The target is Cytochrome C oxidase, cbb3-type, subunit III, from Catalinimonas alkaloidigena.

Target sequence, possibly a single domain: MLGACNPNDVEKARYYSEGMYLYEKHCLNCHGDDGRGLGELYPPLVGNDYVAQHKAAVVCGIKWGMAGEIVVDGITYNQPMPGHEELYPLEIAELITYIQNSWGNEADKTSIEEVEAALKTCRNQQ

Starting binder, the initial template: NELEEVFFKKIRQFVEEARKHGKGEEMLKLKLKLMKELDKAKSNKEVIKIGKKVMKEAEKIIKEIQ

Folding the sequences together gives this model.
Amino acid sequence: MLGACNPNDVEKARYYSEGMYLYEKHCLNCHGDDGRGLGELYPPLVGNDYVAQHKAAVVCGIKWGMAGEIVVDGITYNQPMPGHEELYPLEIAELITYIQNSWGNEADKTSIEEVEAALKTCRNQQ
Amino acid sequence: NELEEVFFKKIRQFVEEARKHGKGEEMLKLKLKLMKELDKAKSNKEVIKIGKKVMKEAEKIIKEIQ
């Protein structure tokens, strides 16, 4: 962890810790404890920039699910991802913060406001 | 911090119970309050005070369900 004693680093650390709990509960069985997914069935969360470049789509996918083909690092995945409608914006923010700061990655905390904005986009397009 | 983790373990359990009864959002507002207040805590005494206050509020929500 860089930037000791920074208030934003403390807040990010709490989101990371709570996100790790949620990842183990909801995501680990498919995406693995190392975030590498499983072959061509479940895409990796590490080693590519898909989550960072498609954050709004990832938020929507966590909440409501994903279906159809996606391409991650040149590999096509077509296994539907189930939604987690029970998760609230805080929990989704914690999950994404954990993912983006795991396995050698480092990014800013994902805010609740960012997640709420993304979720409004899902509703308007559904 | 082991002391803070005791409170987070409890609030996680309360969140899951409240979620089952349509009170998940209210309980998560308390979890967020816990997180924000603990970010400002400067001693273990403050951590205990904040944690106990939030747990008391969380228990009220659980009693309303039951």

All structures and changes in binding described here are computational predictions, unconfirmed by experiment.

The first mutant is p.Glu4Ala + p.Leu32Glu + p.Leu38Met. In the binder, Glu4 pairs with target Arg14, Leu32 rests on target Leu90 and Ile112, and the Leu38 backbone hydrogen-bonds to Arg14. Calculations indicate that the set disfavors complex formation. Both polar links to Arg14 disappear, and Glu32 retains only Ile112. Placing a charge on this hydrophobic patch may add to the cost.

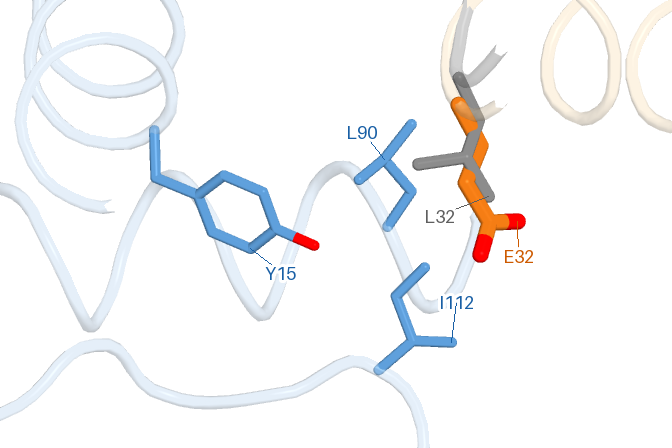
Binder p.Leu32Glu beside target Tyr15, Leu90 and Ile112, with the old side chain gray, the new one orange and target residues blue. In every panel, a dashed line is a polar contact in that particular model; the discussion ignores those that don't recur across predictions.

In p.Lys31Asn + p.Leu32Phe, Leu32 changes alongside Lys31, which forms salt bridges with target Glu18 and Glu94. Should the binder carry both, its predicted affinity falls sharply. No reliable pose emerges; lost charge pairing or crowding by the ring could be responsible.

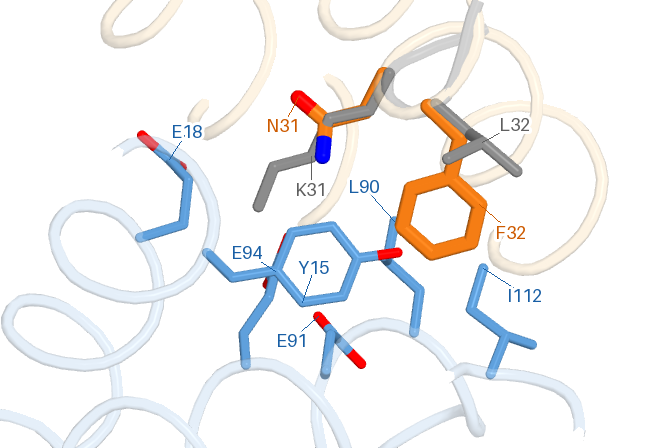
p.Lys31Asn + p.Leu32Phe overlaid on the template's pose, near target Glu18, Leu90, Glu94 and Ile112.

The mutant p.Phe8Tyr + p.Val15Ala + p.Asp39Glu alters binder residues that respectively lie against target Glu18, graze Glu91 and pair with Arg14. With these substitutions, the complex is expected to be far less stable. Its geometry is uncertain, leaving the cause unresolved despite the conservative chemistry.

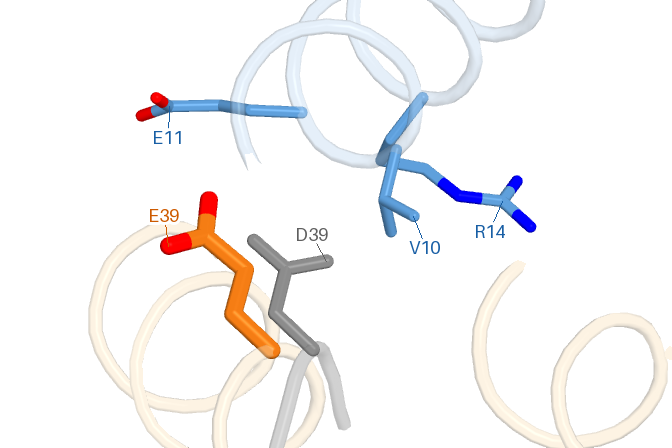
p.Asp39Glu with target Val10, Glu11 and Arg14.

The substitution p.Lys31Phe replaces only the lysine bridging target Glu18 and Glu94. Modelling places it far below the template, without a dependable binding mode. An uncharged ring cannot compensate two carboxylates, which suggests that this site needs a cation.

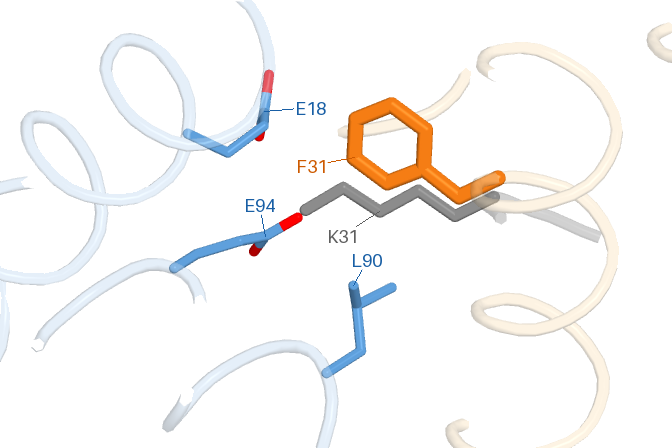
p.Lys31Phe with target Glu18, Leu90 and Glu94.

In p.Phe8Tyr + p.Arg19Val, the ring on target Glu18 changes together with an arginine that hydrogen-bonds to the target's Glu86 backbone and pairs with Glu91. The pair is computed to disfavor association strongly, and the binder cannot be placed with confidence. Valine lacks arginine's reach and charge, although Tyr8 may also contribute.

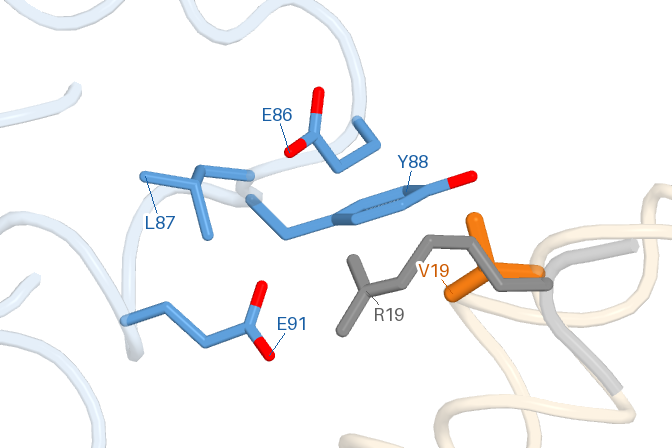
p.Arg19Val with target Glu86, Leu87, Tyr88 and Glu91.

The mutant p.Gly24Arg + p.Asp39Gly replaces a glycine that brushes target Tyr88 and the aspartate paired with target Arg14. Its affinity is predicted to drop steeply, with no credible pose. Added bulk at binder position 24 or a helix weakened by Gly39 might explain this.

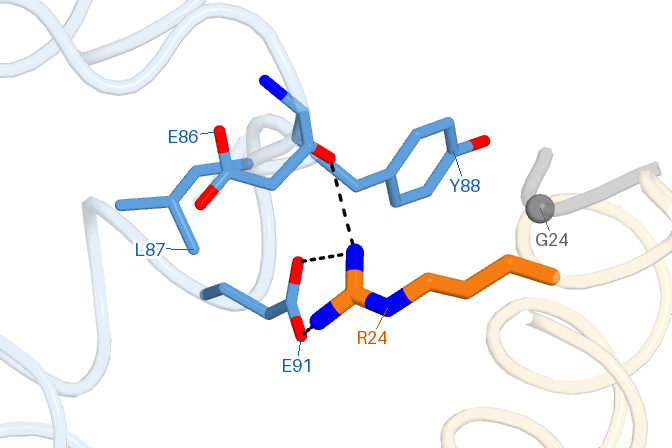
p.Gly24Arg with target Glu86, Leu87, Tyr88 and Glu91.

The substitution p.Met35Val shortens a side chain in the binder's second helix that lies against target Arg14 and Tyr15. Assuming this change, the modelled complex is much less stable. No trustworthy arrangement is found, perhaps because valine is too small to fill the site.

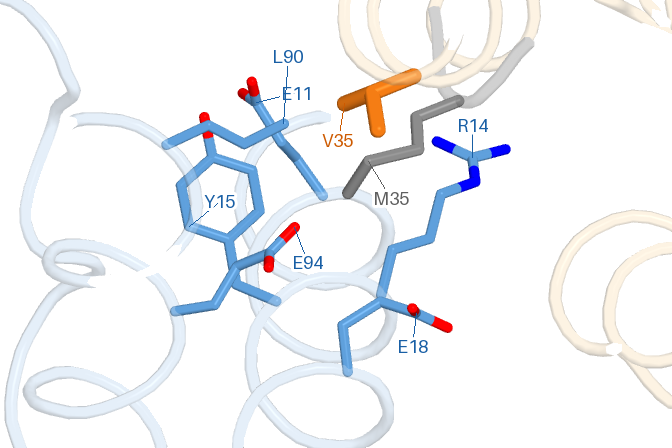
p.Met35Val with target Arg14, Tyr15, Leu90 and Glu94.

In p.Glu4Val + p.Leu28Val + p.Lys31His, the original residues contact target Arg14, the Tyr88/Glu91 surface and the Glu18/Glu94 pair, respectively. The prediction falls well short of the template and gives no settled pose. Shorter, mostly neutral histidine is a plausible cause, since removing Lys31 alone was already costly.

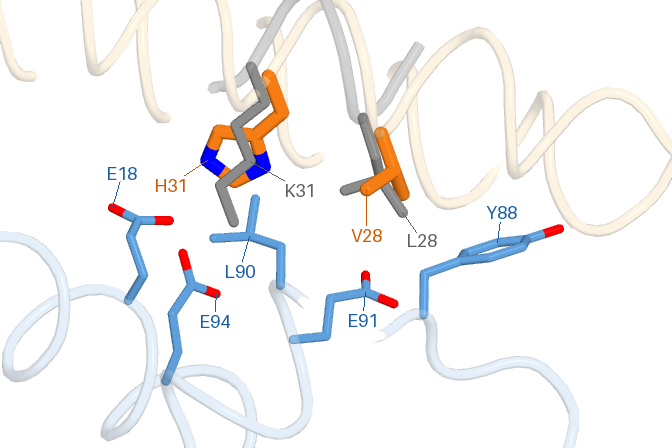
p.Leu28Val + p.Lys31His with target Glu18, Tyr88, Leu90, Glu91 and Glu94.

The mutant p.Glu16Met + p.Leu28Ala replaces the partner of target Lys25 and the leucine covering target Tyr88 and Glu91. Calculations indicate that it strongly disfavors complex formation. Its placement is unreliable, and the loss of a charge cannot be separated from that of hydrophobic bulk.

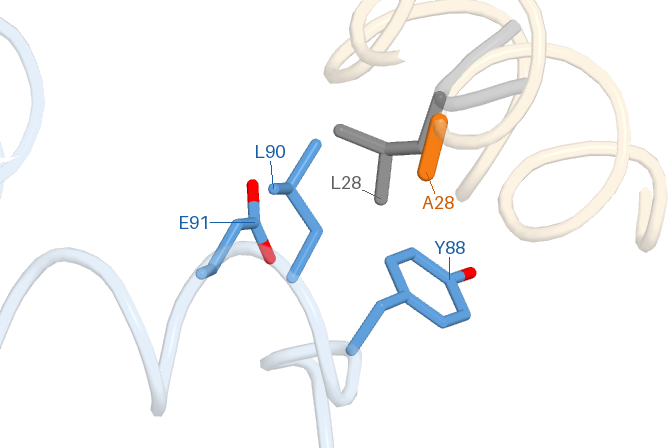
p.Leu28Ala with target Tyr88, Leu90 and Glu91.

The substitution p.Met35His revisits the methionine on target Arg14 and Tyr15. Should the binder carry it, predicted affinity rises, and this mutant becomes the template. His35 preserves both contacts, reaches target Leu90 and hydrogen-bonds to Glu94. Binder Glu5 also gains a hydrogen bond to target Tyr21, and binder Phe8 meets Arg14. The compact polar ring probably suits a site with both greasy and charged walls.

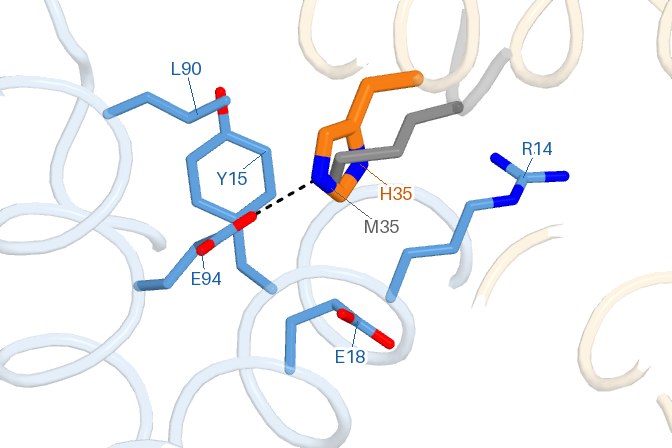
p.Met35His with target Arg14, Tyr15, Leu90 and Glu94.

The substitution p.Phe8His changes the first-helix ring now resting on target Arg14 and Glu18. The resulting complex is expected to be less stable. His8 hydrogen-bonds to Arg14 but gives up the packing, while binder Glu5 and Glu25 lose hydrogen bonds to target Tyr21 and Tyr88. Nonpolar ring surface appears more valuable here than a polar bond.

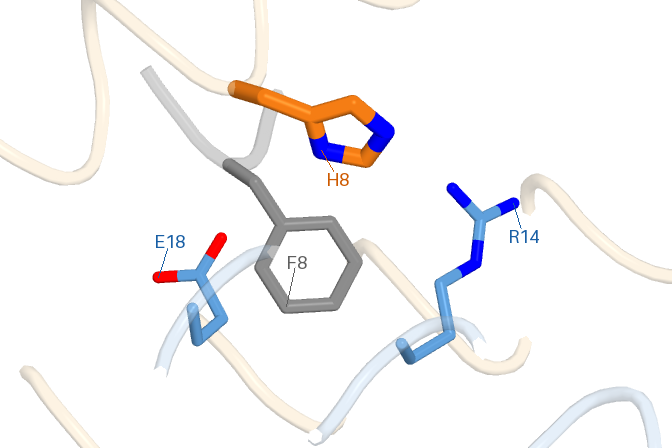
p.Phe8His with target Arg14 and Glu18.

The substitution p.Asp39Met removes a carboxylate that pairs with target Arg14 but sits close to the like-charged Glu11. Modelling places it below the template. Met39 touches only Glu11, and binder Glu5 loses its bond to target Tyr21. In this background, relief of repulsion apparently does not repay the lost salt bridge.

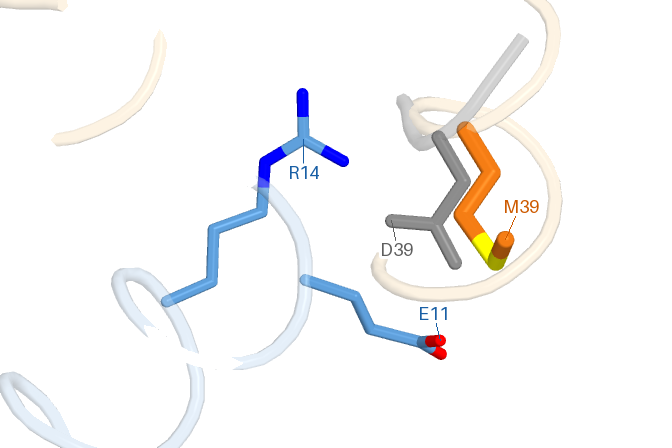
p.Asp39Met with target Glu11 and Arg14.

The mutant p.Leu28Val + p.His35Ile + p.Asp39Met changes that aspartate again, with the leucine on target Tyr88, Leu90 and Glu91 and the histidine bonded to target Glu94. The combination is computed to favor association and becomes the template. Val28 keeps Tyr88 and Leu90, Ile35 keeps Arg14, Tyr15 and Leu90 without the hydrogen bond, and Met39 extends to target Pro7. Binder Leu38 loses its backbone bond to Arg14, but binder Glu5 and Lys36 gain salt bridges to target Arg14 and Glu11. Since Met39 alone was unfavorable, the benefit probably depends on its companions, though none can be credited individually.

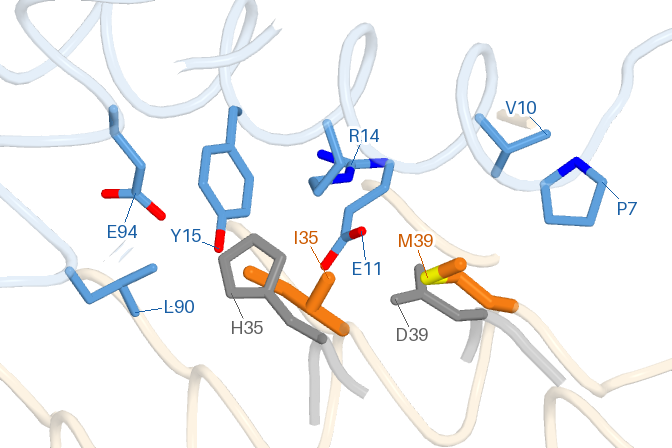
p.His35Ile + p.Asp39Met with target Pro7, Glu11, Arg14, Tyr15, Leu90 and Glu94.

In p.Glu4Val + p.Ile48Glu, one original residue pairs with target Arg14, while the other, in the third helix, has no persistent target contact. Predicted affinity increases, and both are carried into the template. Val4 only skims Arg14, Glu48 stays off the interface, and binder Glu5 no longer sits near target Glu18. Reduced repulsion may help, but the contacts do not clearly explain the gain.

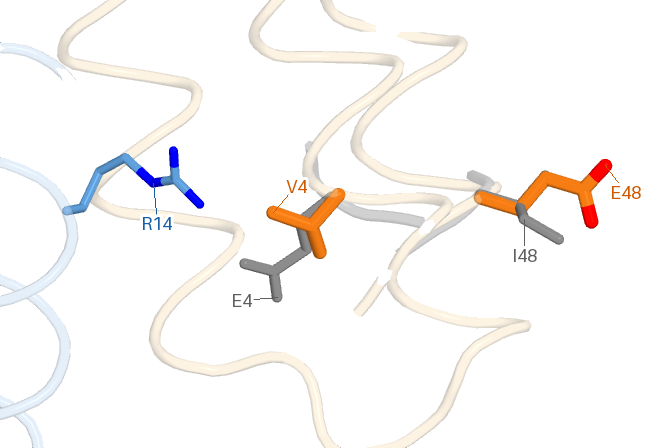
p.Glu4Val + p.Ile48Glu, with target Arg14.

The mutant p.Arg12Lys + p.Ile35Tyr replaces an arginine contacting target Glu18 and Tyr21 and the isoleucine on target Arg14, Tyr15 and Leu90. With both, the modelled complex is far less stable. Lys12 keeps the Glu18 salt bridge but no longer packs against that residue, Tyr35 adds a hydrogen bond to target Glu94, and binder Lys36 loses its salt bridge to Glu11. The larger ring may push the helix outward, although the lysine could share responsibility.

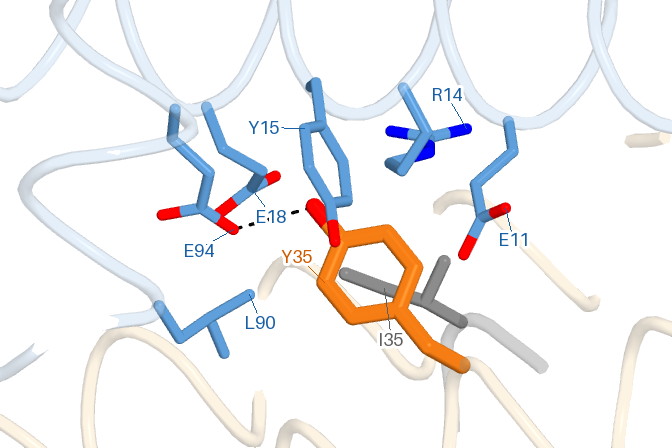
p.Ile35Tyr with target Glu11, Arg14, Tyr15, Leu90 and Glu94.

The substitution p.Lys23Ala truncates a binder residue with no lasting target contact. The prediction is about level with the template, which is retained. Ala23 likewise stays clear of the target, and reduced packing of binder Arg12 on target Glu18 seems to matter little.

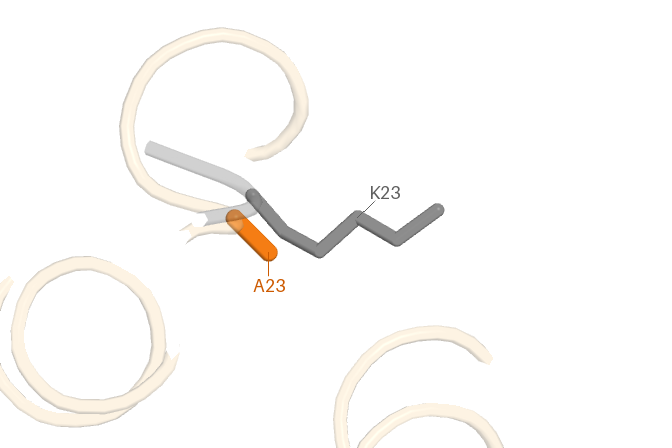
p.Lys23Ala, with no target residue near enough to draw.

In p.Glu5Leu + p.Phe8Leu + p.Gly24Glu, the original residues respectively pair with target Arg14, cover Arg14 and Glu18, and graze Tyr88. Calculations indicate that the set strongly disfavors complex formation, and no convincing pose remains. Losing both charge and ring beside Arg14 is a likely cause, but Glu24 also approaches an acidic region of the target.

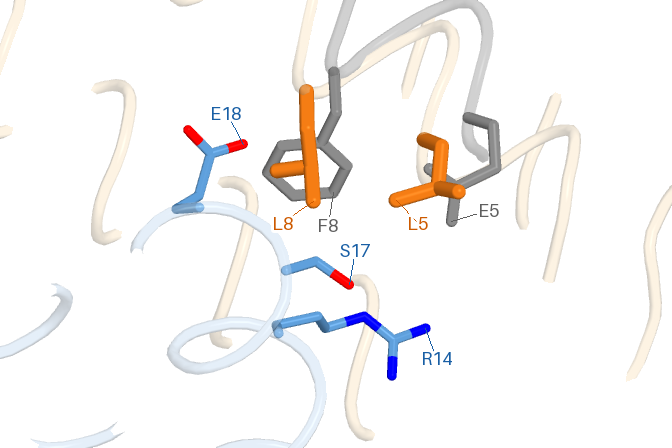
p.Glu5Leu + p.Phe8Leu with target Arg14, Ser17 and Glu18.

The mutant p.Glu37Lys + p.Ile65Val changes two binder residues outside the interface. Should the binder carry them, predicted affinity holds roughly steady, so the template stands. Neither new residue engages the target, which probably explains the tolerance, although binder Arg12 again packs less against target Glu18.

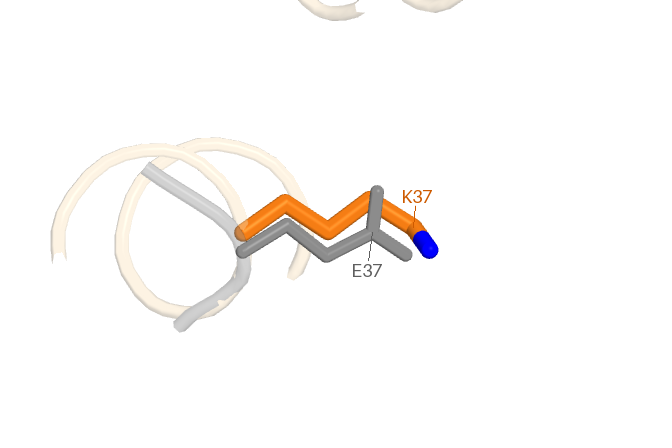
p.Glu37Lys, with no target residue within drawing distance.

The best design overall carries p.Glu4Val + p.Leu28Val + p.Met35Ile + p.Asp39Met + p.Ile48Glu and is predicted, with a confidently modelled interface, to bind far better than the starting binder.

Final sequence: NELVEVFFKKIRQFVEEARKHGKGEEMVKLKLKLIKELMKAKSNKEVEKIGKKVMKEAEKIIKEIQ

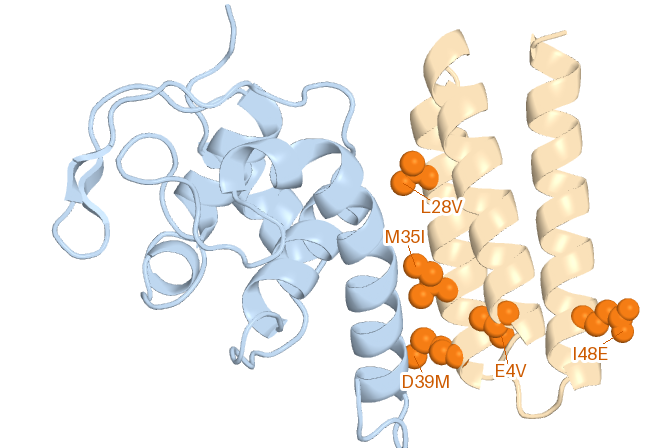
The final complex, with the target pale blue, the binder pale orange and side chains that differ from the start as orange spheres.

The predictions favor a binder whose first two helices combine complementary charges with closely fitted nonpolar side chains. Binder Lys31, between target Glu18 and Glu94, is the best-supported charge. Binder Arg12 and Arg19 meet target Glu18 and Glu91, while binder Glu5, Glu16 and Lys36 pair with target Arg14, Lys25 and Glu11, though none of these was varied alone. Binder position 8 favors phenylalanine against target Arg14 and Glu18, and aliphatic residues at 28 and 32 cover target Tyr88, Leu90 and Ile112. Position 35 favors a medium-sized side chain against target Arg14, Tyr15 and Leu90: histidine, or isoleucine together with Val28 and Met39.

The predictions argue against removing Lys31, trading the Phe8 packing for a hydrogen bond, shrinking position 35 to valine, or replacing Asp39 with methionine in isolation. Tyr35, Glu32 or Phe32, and large charged residues at binder position 24 also warrant caution, although they appear only in combinations.